# Side-chain changes in a minibinder against a bacterial acyl-CoA thioesterase

Target, a bacterial acyl-CoA thioesterase: MTELMLPNDANTLGNVLGGKVLHLVDIAAALAAHRHCRRQVVTASMDRVDFHHPVKIGQVMTLRASVNFVSRTSMEVGVKVLAENLMTGETRHTASAYATFVALDDLGHPTPVPPLEPVTDDDRRRMEEGQARRELRMAEIRRKKDRQSGSGRTESAR

Starting binder: SNPLERKIEEYKEMVREMPGITERQRRIKIEFYDGFEEWAREKGYRNPEELEFAFWQYVREKQREEEKANQ

Here is the predicted structure of the unmutated complex.
């Protein structure tokens, strides 16, 4: 997915707004999830997007989304955000983001997703890292829930 | 609306702006979030930090309901 950054996408310093980037990340991630499962998807979570470098007006943003791993009805999608200077051809990796989706059938119920077959070592690494991110996120949510409720514990379904 | 419901509305807005889907497909997604929002309100979820936890609980309930209907 490729977008040209326009003046309305940026602040007065010419830096593209983080909200614009997050919006494009969600679209790119949802499309990748949809292509994997050929089902409608709903967002379960979106990780905070951290910018390594600012994106400027007139740069071309390229978003590369790929499904990192799947569970029974869910997927994690990683999105790499690249910014290209059209005058020099220089491209920078400006952000990474991760989103989790649940697949829905035609009646709006969670439905199984196709398995993911890793082909390369990078595929296996992304799969392992995605699983680790999920486990860390679920543990953190459980700890916060326990503090708020005192002694209650609950586990998320997959 | 509470802070959790405002976060759910953000997801609905992203669905409303999603390109490349039919109006039927868009309706399925919006109705899913509408059902989740109502369920979360009834369960007493208000904190946006609980959003993902509540979401997975809702998904689990929808799955259990489907399993019972198939028996």
């Amino acid at each position: 997915m490729t977008e040209l950054m326009l003046p309305n996408d940026a602040n007065t310093l010419g830096n593209v707004l983080g909200g614009k980037v997050l919006h494009l990340v969600d679209i790119a991630a949802a499309l990748a999830a949809h292509r994997h499962c050929r089902r409608q998807v709903v967002t379960a979570s979106m990780d905070r997007v951290d910018f390594h470098h600012p994106v400027k007006i007139g740069q071309v943003m390229t978003l590369r989304a790929s499904v990192n791993f799947v569970s029974r009805t869910s997927m994690e999608v990683g999105v790499k955000v690249l910014a290209e200077n059209l005058m020099t051809g220089e491209t920078r990796h400006t952000a990474s983001a991760y989103a989790t989706f649940v697949a829905l059938d035609d009646l709006g119920h969670p439905t199984p997703v196709p398995p993911l077959e890793p082909v390369t070592d990078d595929d296996r690494r992304r799969m392992e890292e995605g699983q680790a991110r999920r486990e860390l996120r679920m543990a953190e949510i459980r700890r916060k829930k326990d503090r708020q409720s005192g002694s209650g514990r609950t586990e998320s379904a997959r | 609306s509470n802070p959790l419901e405002r976060k759910i509305e953000e997801y609905k807005e992203m669905v409303r702006e999603m390109p490349g889907i039919t109006e039927r497909q868009r309706r399925i997604k919006i109705e899913f979030y509408d059902g989740f929002e109502e369920w979360a309100r009834e369960k007493g979820y208000r904190n946006p930090e609980e959003l993902e936890f509540a979401f997975w609980q809702y998904v689990r309930e929808k799955q259990r309901e489907e399993e019972k209907a198939n028996q």

All structures and effects on binding described here were computed rather than measured.

## Helix 3 and the target's loops

The first candidate introduced Gln63→Glu into the starting binder, which served as the template (the best design so far). The glutamine hydrogen-bonded to the target's Thr73 and rested against Pro110. Predicted affinity held steady, and the template was retained. Glutamate preserved these contacts and added a salt bridge to the target's Arg72, perhaps too exposed to water to contribute much.

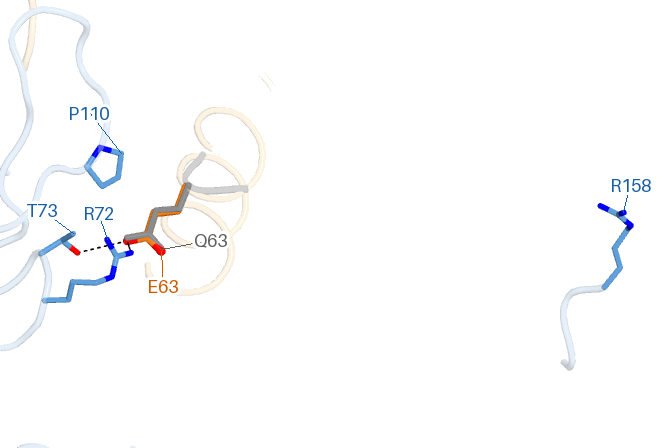
Gln63→Glu (old side chain gray, new orange) beside the target's Arg72, Thr73 and Pro110 (blue). These views use one predicted model apiece and draw its polar contacts as dashes; a bond that most other predictions lack is treated as absent in the text.

## Helix 2 and the preceding loop

Phe32→Tyr added a hydroxyl to a helix 2 ring that lay against the target's Val42 and Leu104. This was predicted to weaken binding greatly and was rejected. The complex could no longer be modelled with confidence, so new contacts could not be assigned. A polar hydroxyl may have been costly to bury against these nonpolar residues.

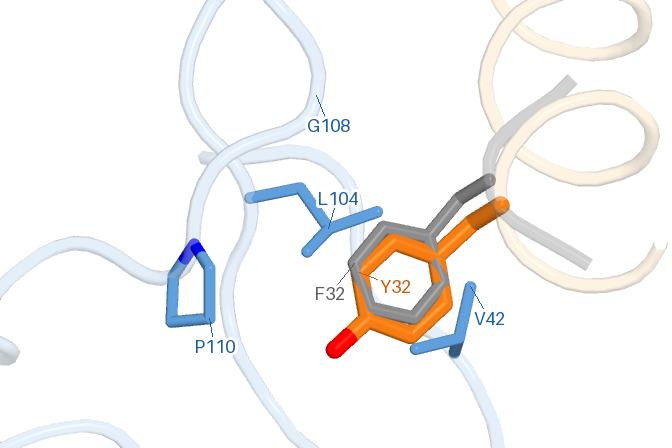
Phe32→Tyr with the target's Val42, Leu104, Gly108 and Pro110.

Pro19→Ile replaced a loop residue that leaned on the target's Ile27. For this binder, the change hindered predicted binding and was discarded. Isoleucine found no stable partner, and the binder's neighboring Met18 also lost Ile27. Proline's backbone rigidity probably helped present the loop to the target.

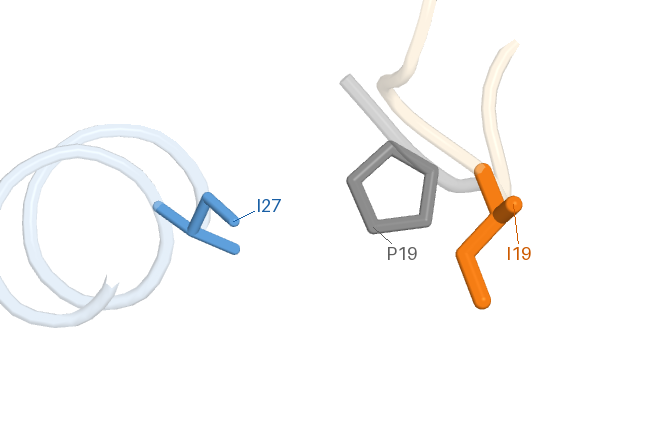
Pro19→Ile near the target's Ile27.

## The binding face of helix 3

Glu52→Asp shortened an acidic side chain that formed a salt bridge with the target's Arg137 and contacted Ser45, Met138 and Ile141. Modelled binding became looser, so glutamate stayed. Aspartate retained only Ile141, suggesting that the right charge was insufficient without the length to reach Arg137.

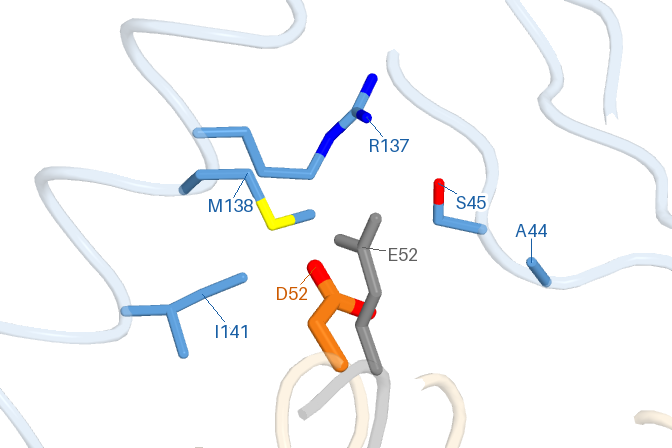
Glu52→Asp among the target's Ala44, Ser45, Arg137, Met138 and Ile141.

The Arg60→Met variant neutralized a residue that only grazed the target's Glu155. It was expected to bind worse and was dropped. Methionine made no lasting contact, and the binder's Glu52 stopped packing against the target's Arg137. Lost attraction to Glu155 may have contributed, although so faint a contact explained little.

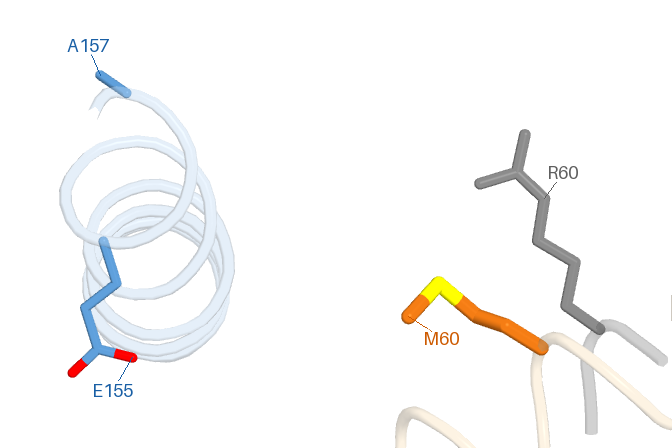
Arg60→Met near the target's Glu155 and Ala157.

Phe55→Met exchanged a ring lying across the target's Val42, Thr43, Ala44 and Val102 for a flexible chain. Predicted affinity rose, and this candidate became the template.

Methionine itself touched only Ala44. Elsewhere, the binder's Tyr11 gained a hydrogen bond to the backbone of the target's Met46, Met14 reached Leu22, and Glu49 formed a salt bridge with Lys144. Meanwhile, the binder's Glu52 lost packing against Arg137 and Ile141, and Trp56 against Ala44. The slimmer side chain may have allowed the whole binder to settle more favorably.

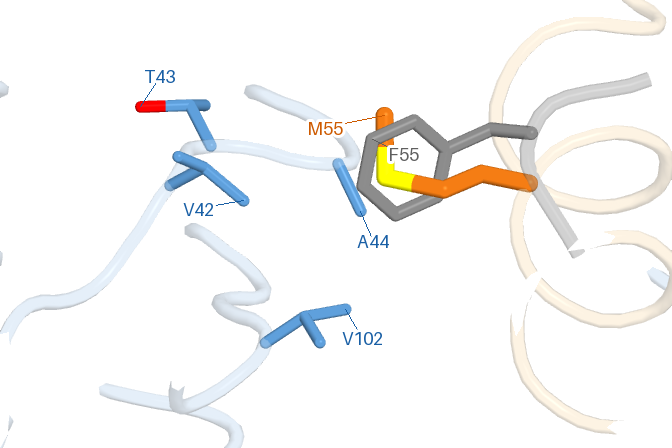
Phe55→Met against the target's Val42, Thr43, Ala44 and Val102.

Leu51→Val trimmed another residue resting on the target's Ala44. The computation indicated weaker binding, and leucine was kept. Valine scarcely reached Ala44, and the binder's Met14 lost the target's Leu22. An unfavorable approach between the binder's Glu66 and the target's Asp105 also disappeared, evidently without compensating. Valine's shorter reach and poorer helix propensity were plausible causes.

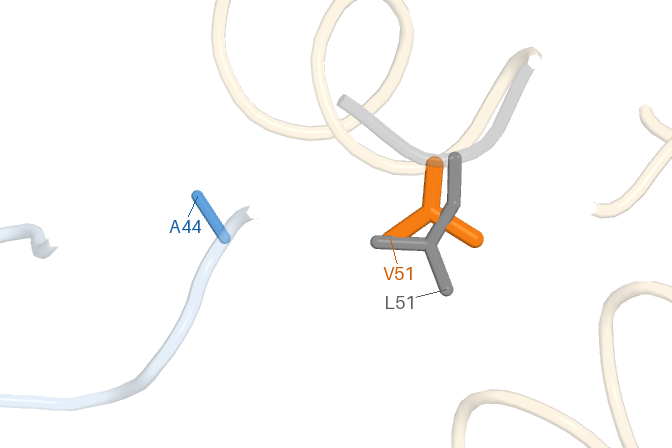
Leu51→Val beside the target's Ala44.

Glu67→Ile altered a position near the end of helix 3 that had no consistent target contact. The change was binding-neutral in the prediction and was not adopted. Isoleucine likewise found no partner, which probably explained the indifference. The binder's Met14 again lost the target's Leu22, here without apparent cost.

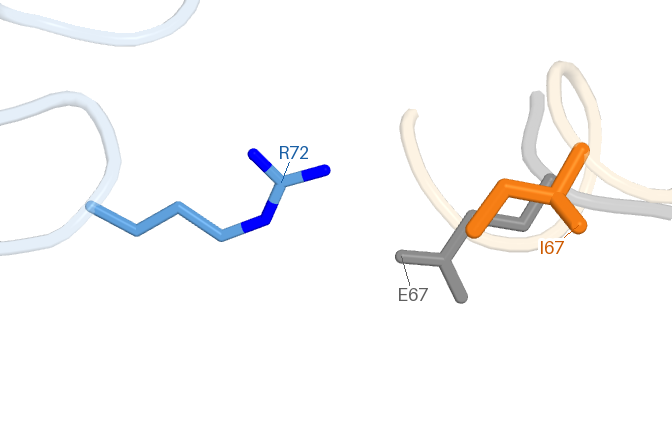
Glu67→Ile with the target's Arg72.

Trp56→Phe reduced a large aromatic residue that, in the current template, merely brushed the target's Arg142. Modelled binding became tighter, and the change joined Met55 in the new template. Phenylalanine nestled against the target's Ser74, Thr100, Arg134 and Met138. The binder's Glu52 gained a hydrogen bond to Thr100, while Met14 lost Leu22. The smaller ring appeared to fit a site that tryptophan had ceased to occupy after the change at position 55.

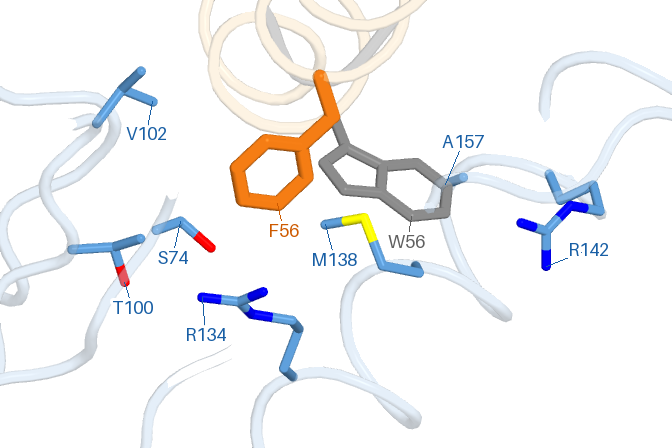
Trp56→Phe among the target's Ser74, Thr100, Arg134, Met138 and Arg142.

The Glu52→Tyr variant replaced a glutamate that now hydrogen-bonded to the target's Ser45 and Thr100, paired with Arg137, and lay against Ala44 and Met138. It was expected to bind far worse and was dropped. Tyrosine touched Ser45, Thr100 and Arg137 but reproduced none of the polar bonds, and the binder's Phe56 lost Thr100. The bulky, neutral ring probably both removed the charge pairing and crowded its neighbor.

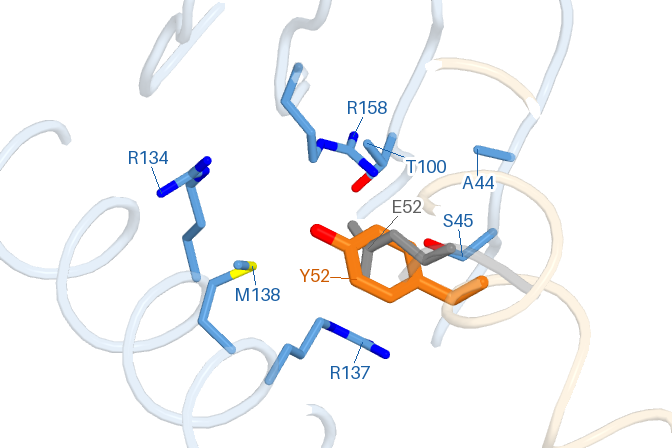
Glu52→Tyr among the target's Ser45, Thr100, Arg137 and Met138.

## Helix 1 and the rim of the interface

Met14→Tyr placed a ring on helix 1, where methionine rested against the target's Asp26. Computed affinity held steady, leaving the template unaltered. Tyrosine kept Asp26 and added the target's His23. The binder's Glu17 also hydrogen-bonded to His23, and Met18 reached the target's Ala30. These peripheral contacts apparently added little.

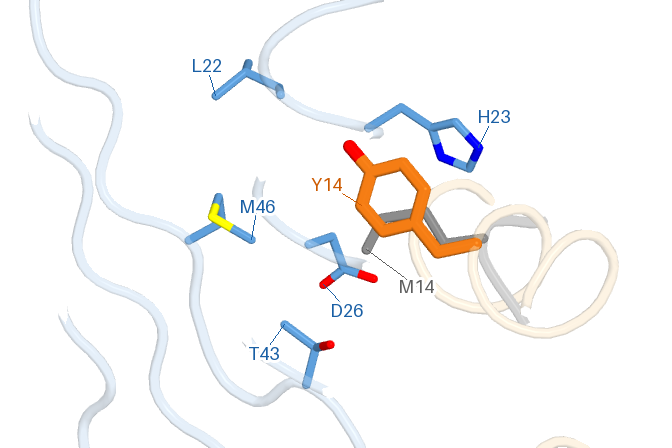
Met14→Tyr beside the target's His23 and Asp26.

Lys62→Arg modified a helix 3 residue in marginal contact with the target's Pro110. It was predicted to leave binding essentially unchanged and was not carried forward. Arginine hydrogen-bonded to the backbone of the target's Gly108 and lay against His109, but the cost of immobilizing a long surface side chain may have offset this.

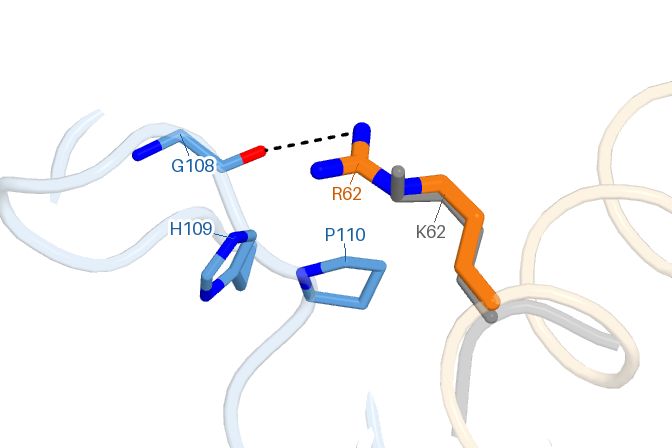
Lys62→Arg along the target's Gly108, His109 and Pro110.

Met14→Ile put a branched side chain at the position facing the target's Asp26. It neither helped nor hindered predicted binding, and methionine remained. Like tyrosine, isoleucine touched the target's His23 and Asp26, and the binder's Glu17 bonded to His23. The binder's Lys29 also replaced Ile28 as the partner of the target's Gln40. Position 14 thus seemed tolerant of quite different shapes.

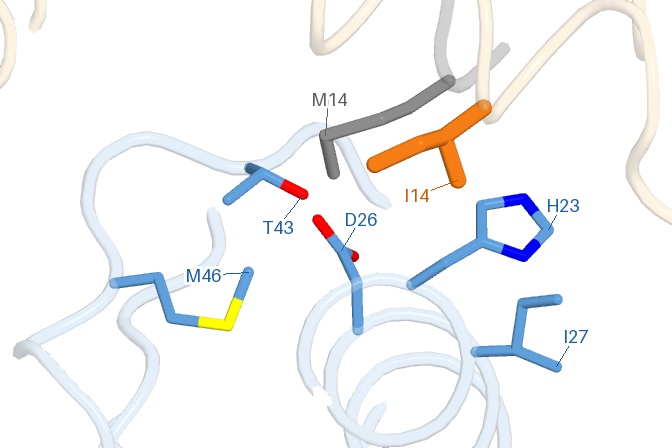
Met14→Ile beside the target's His23 and Asp26.

## Polar positions along helix 3

Arg60→Lys conserved the charge of a residue that, in this template, formed a salt bridge with the target's Glu155 and a hydrogen bond to the Ser156 backbone. Modelled binding stayed about level, and arginine was retained. Lysine held neither contact, while the binder's Lys29 gained packing against the target's Gln40. Considered alongside methionine, this suggested that positive charge mattered more than specific bonds, although the two were tested on different templates.

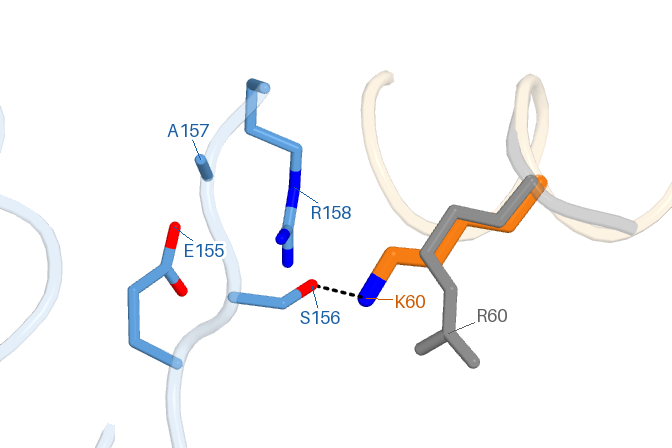
Arg60→Lys near the target's Glu155 and Ser156.

The Gln63→Asp variant changed a residue by then only skirting the target's Arg72, Thr73 and Pro110. It brought no predicted gain or loss and was set aside. Aspartate formed a salt bridge with Arg72, the binder's Met55 reached the target's Val102, and its Lys29 again took over Gln40 from Ile28. As with glutamate, pairing with Arg72 appeared to be worth little.

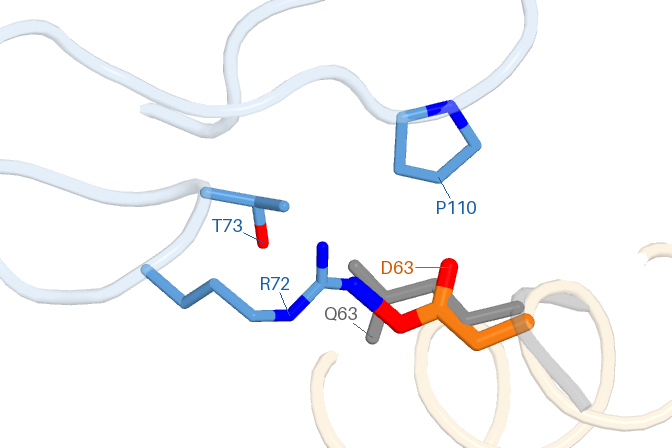
Gln63→Asp beside the target's Arg72, Thr73 and Pro110.

Glu52→Gln kept the length but removed the charge of the residue bonded to the target's Ser45, Thr100 and Arg137. Predicted affinity fell sharply, and the change was rejected. Glutamine occupied much the same site and hydrogen-bonded to Thr100 and Arg137, but lacked the salt bridge and the Ser45 hydrogen bond. Together with aspartate and tyrosine, it implied that this position needed both negative charge and reach.

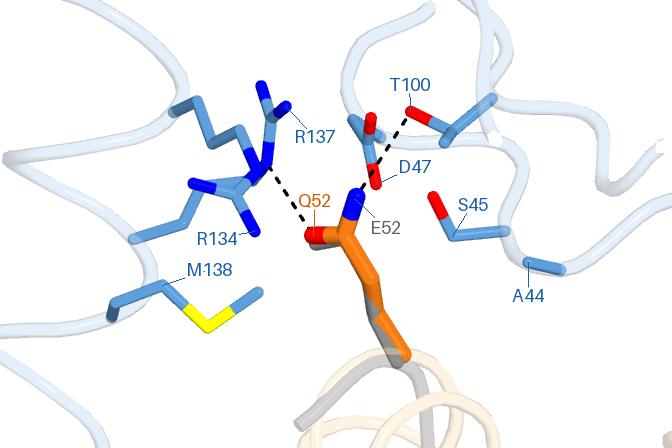
Glu52→Gln among the target's Ser45, Thr100, Arg137 and Met138.

## The interface as a whole

The best design carried Phe55→Met and Trp56→Phe. It was predicted to bind far better than the starting binder, with a confidently modelled interface.

Final binder: SNPLERKIEEYKEMVREMPGITERQRRIKIEFYDGFEEWAREKGYRNPEELEFAMFQYVREKQREEEKANQ

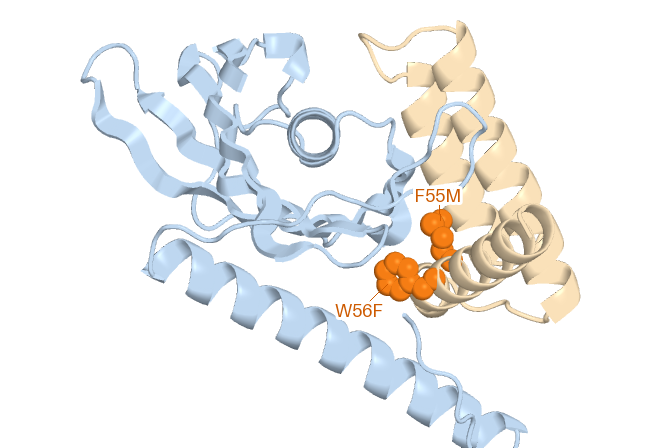
The final complex, with the target pale blue, the binder pale orange and the changed side chains as orange spheres.

The predictions favored an interface centered on helix 3. Binder position 52 needed glutamate to engage the target's Arg137, Ser45 and Thr100. Phenylalanine suited position 56, between the target's Thr100 and Met138, at least with methionine at 55. Against the target's Ala44, methionine was preferred to phenylalanine at 55, and leucine to valine at 51.

Elsewhere, the predictions favored Phe32 against the target's Val42 and Leu104, Pro19 against Ile27, and probably a positive charge at 60. The binder's Tyr11, Lys29 and Tyr33 hydrogen-bonded to the backbone of the target's strand from Val41 to Met46, but were never varied. Positions 14, 62, 63 and 67 tolerated the changes tried, and added contacts there brought no predicted benefit.

The changes to avoid, on these predictions, were a shorter or neutral residue at 52, a hydroxyl on the ring at 32, a shorter side chain at 51, isoleucine at 19 and methionine at 60.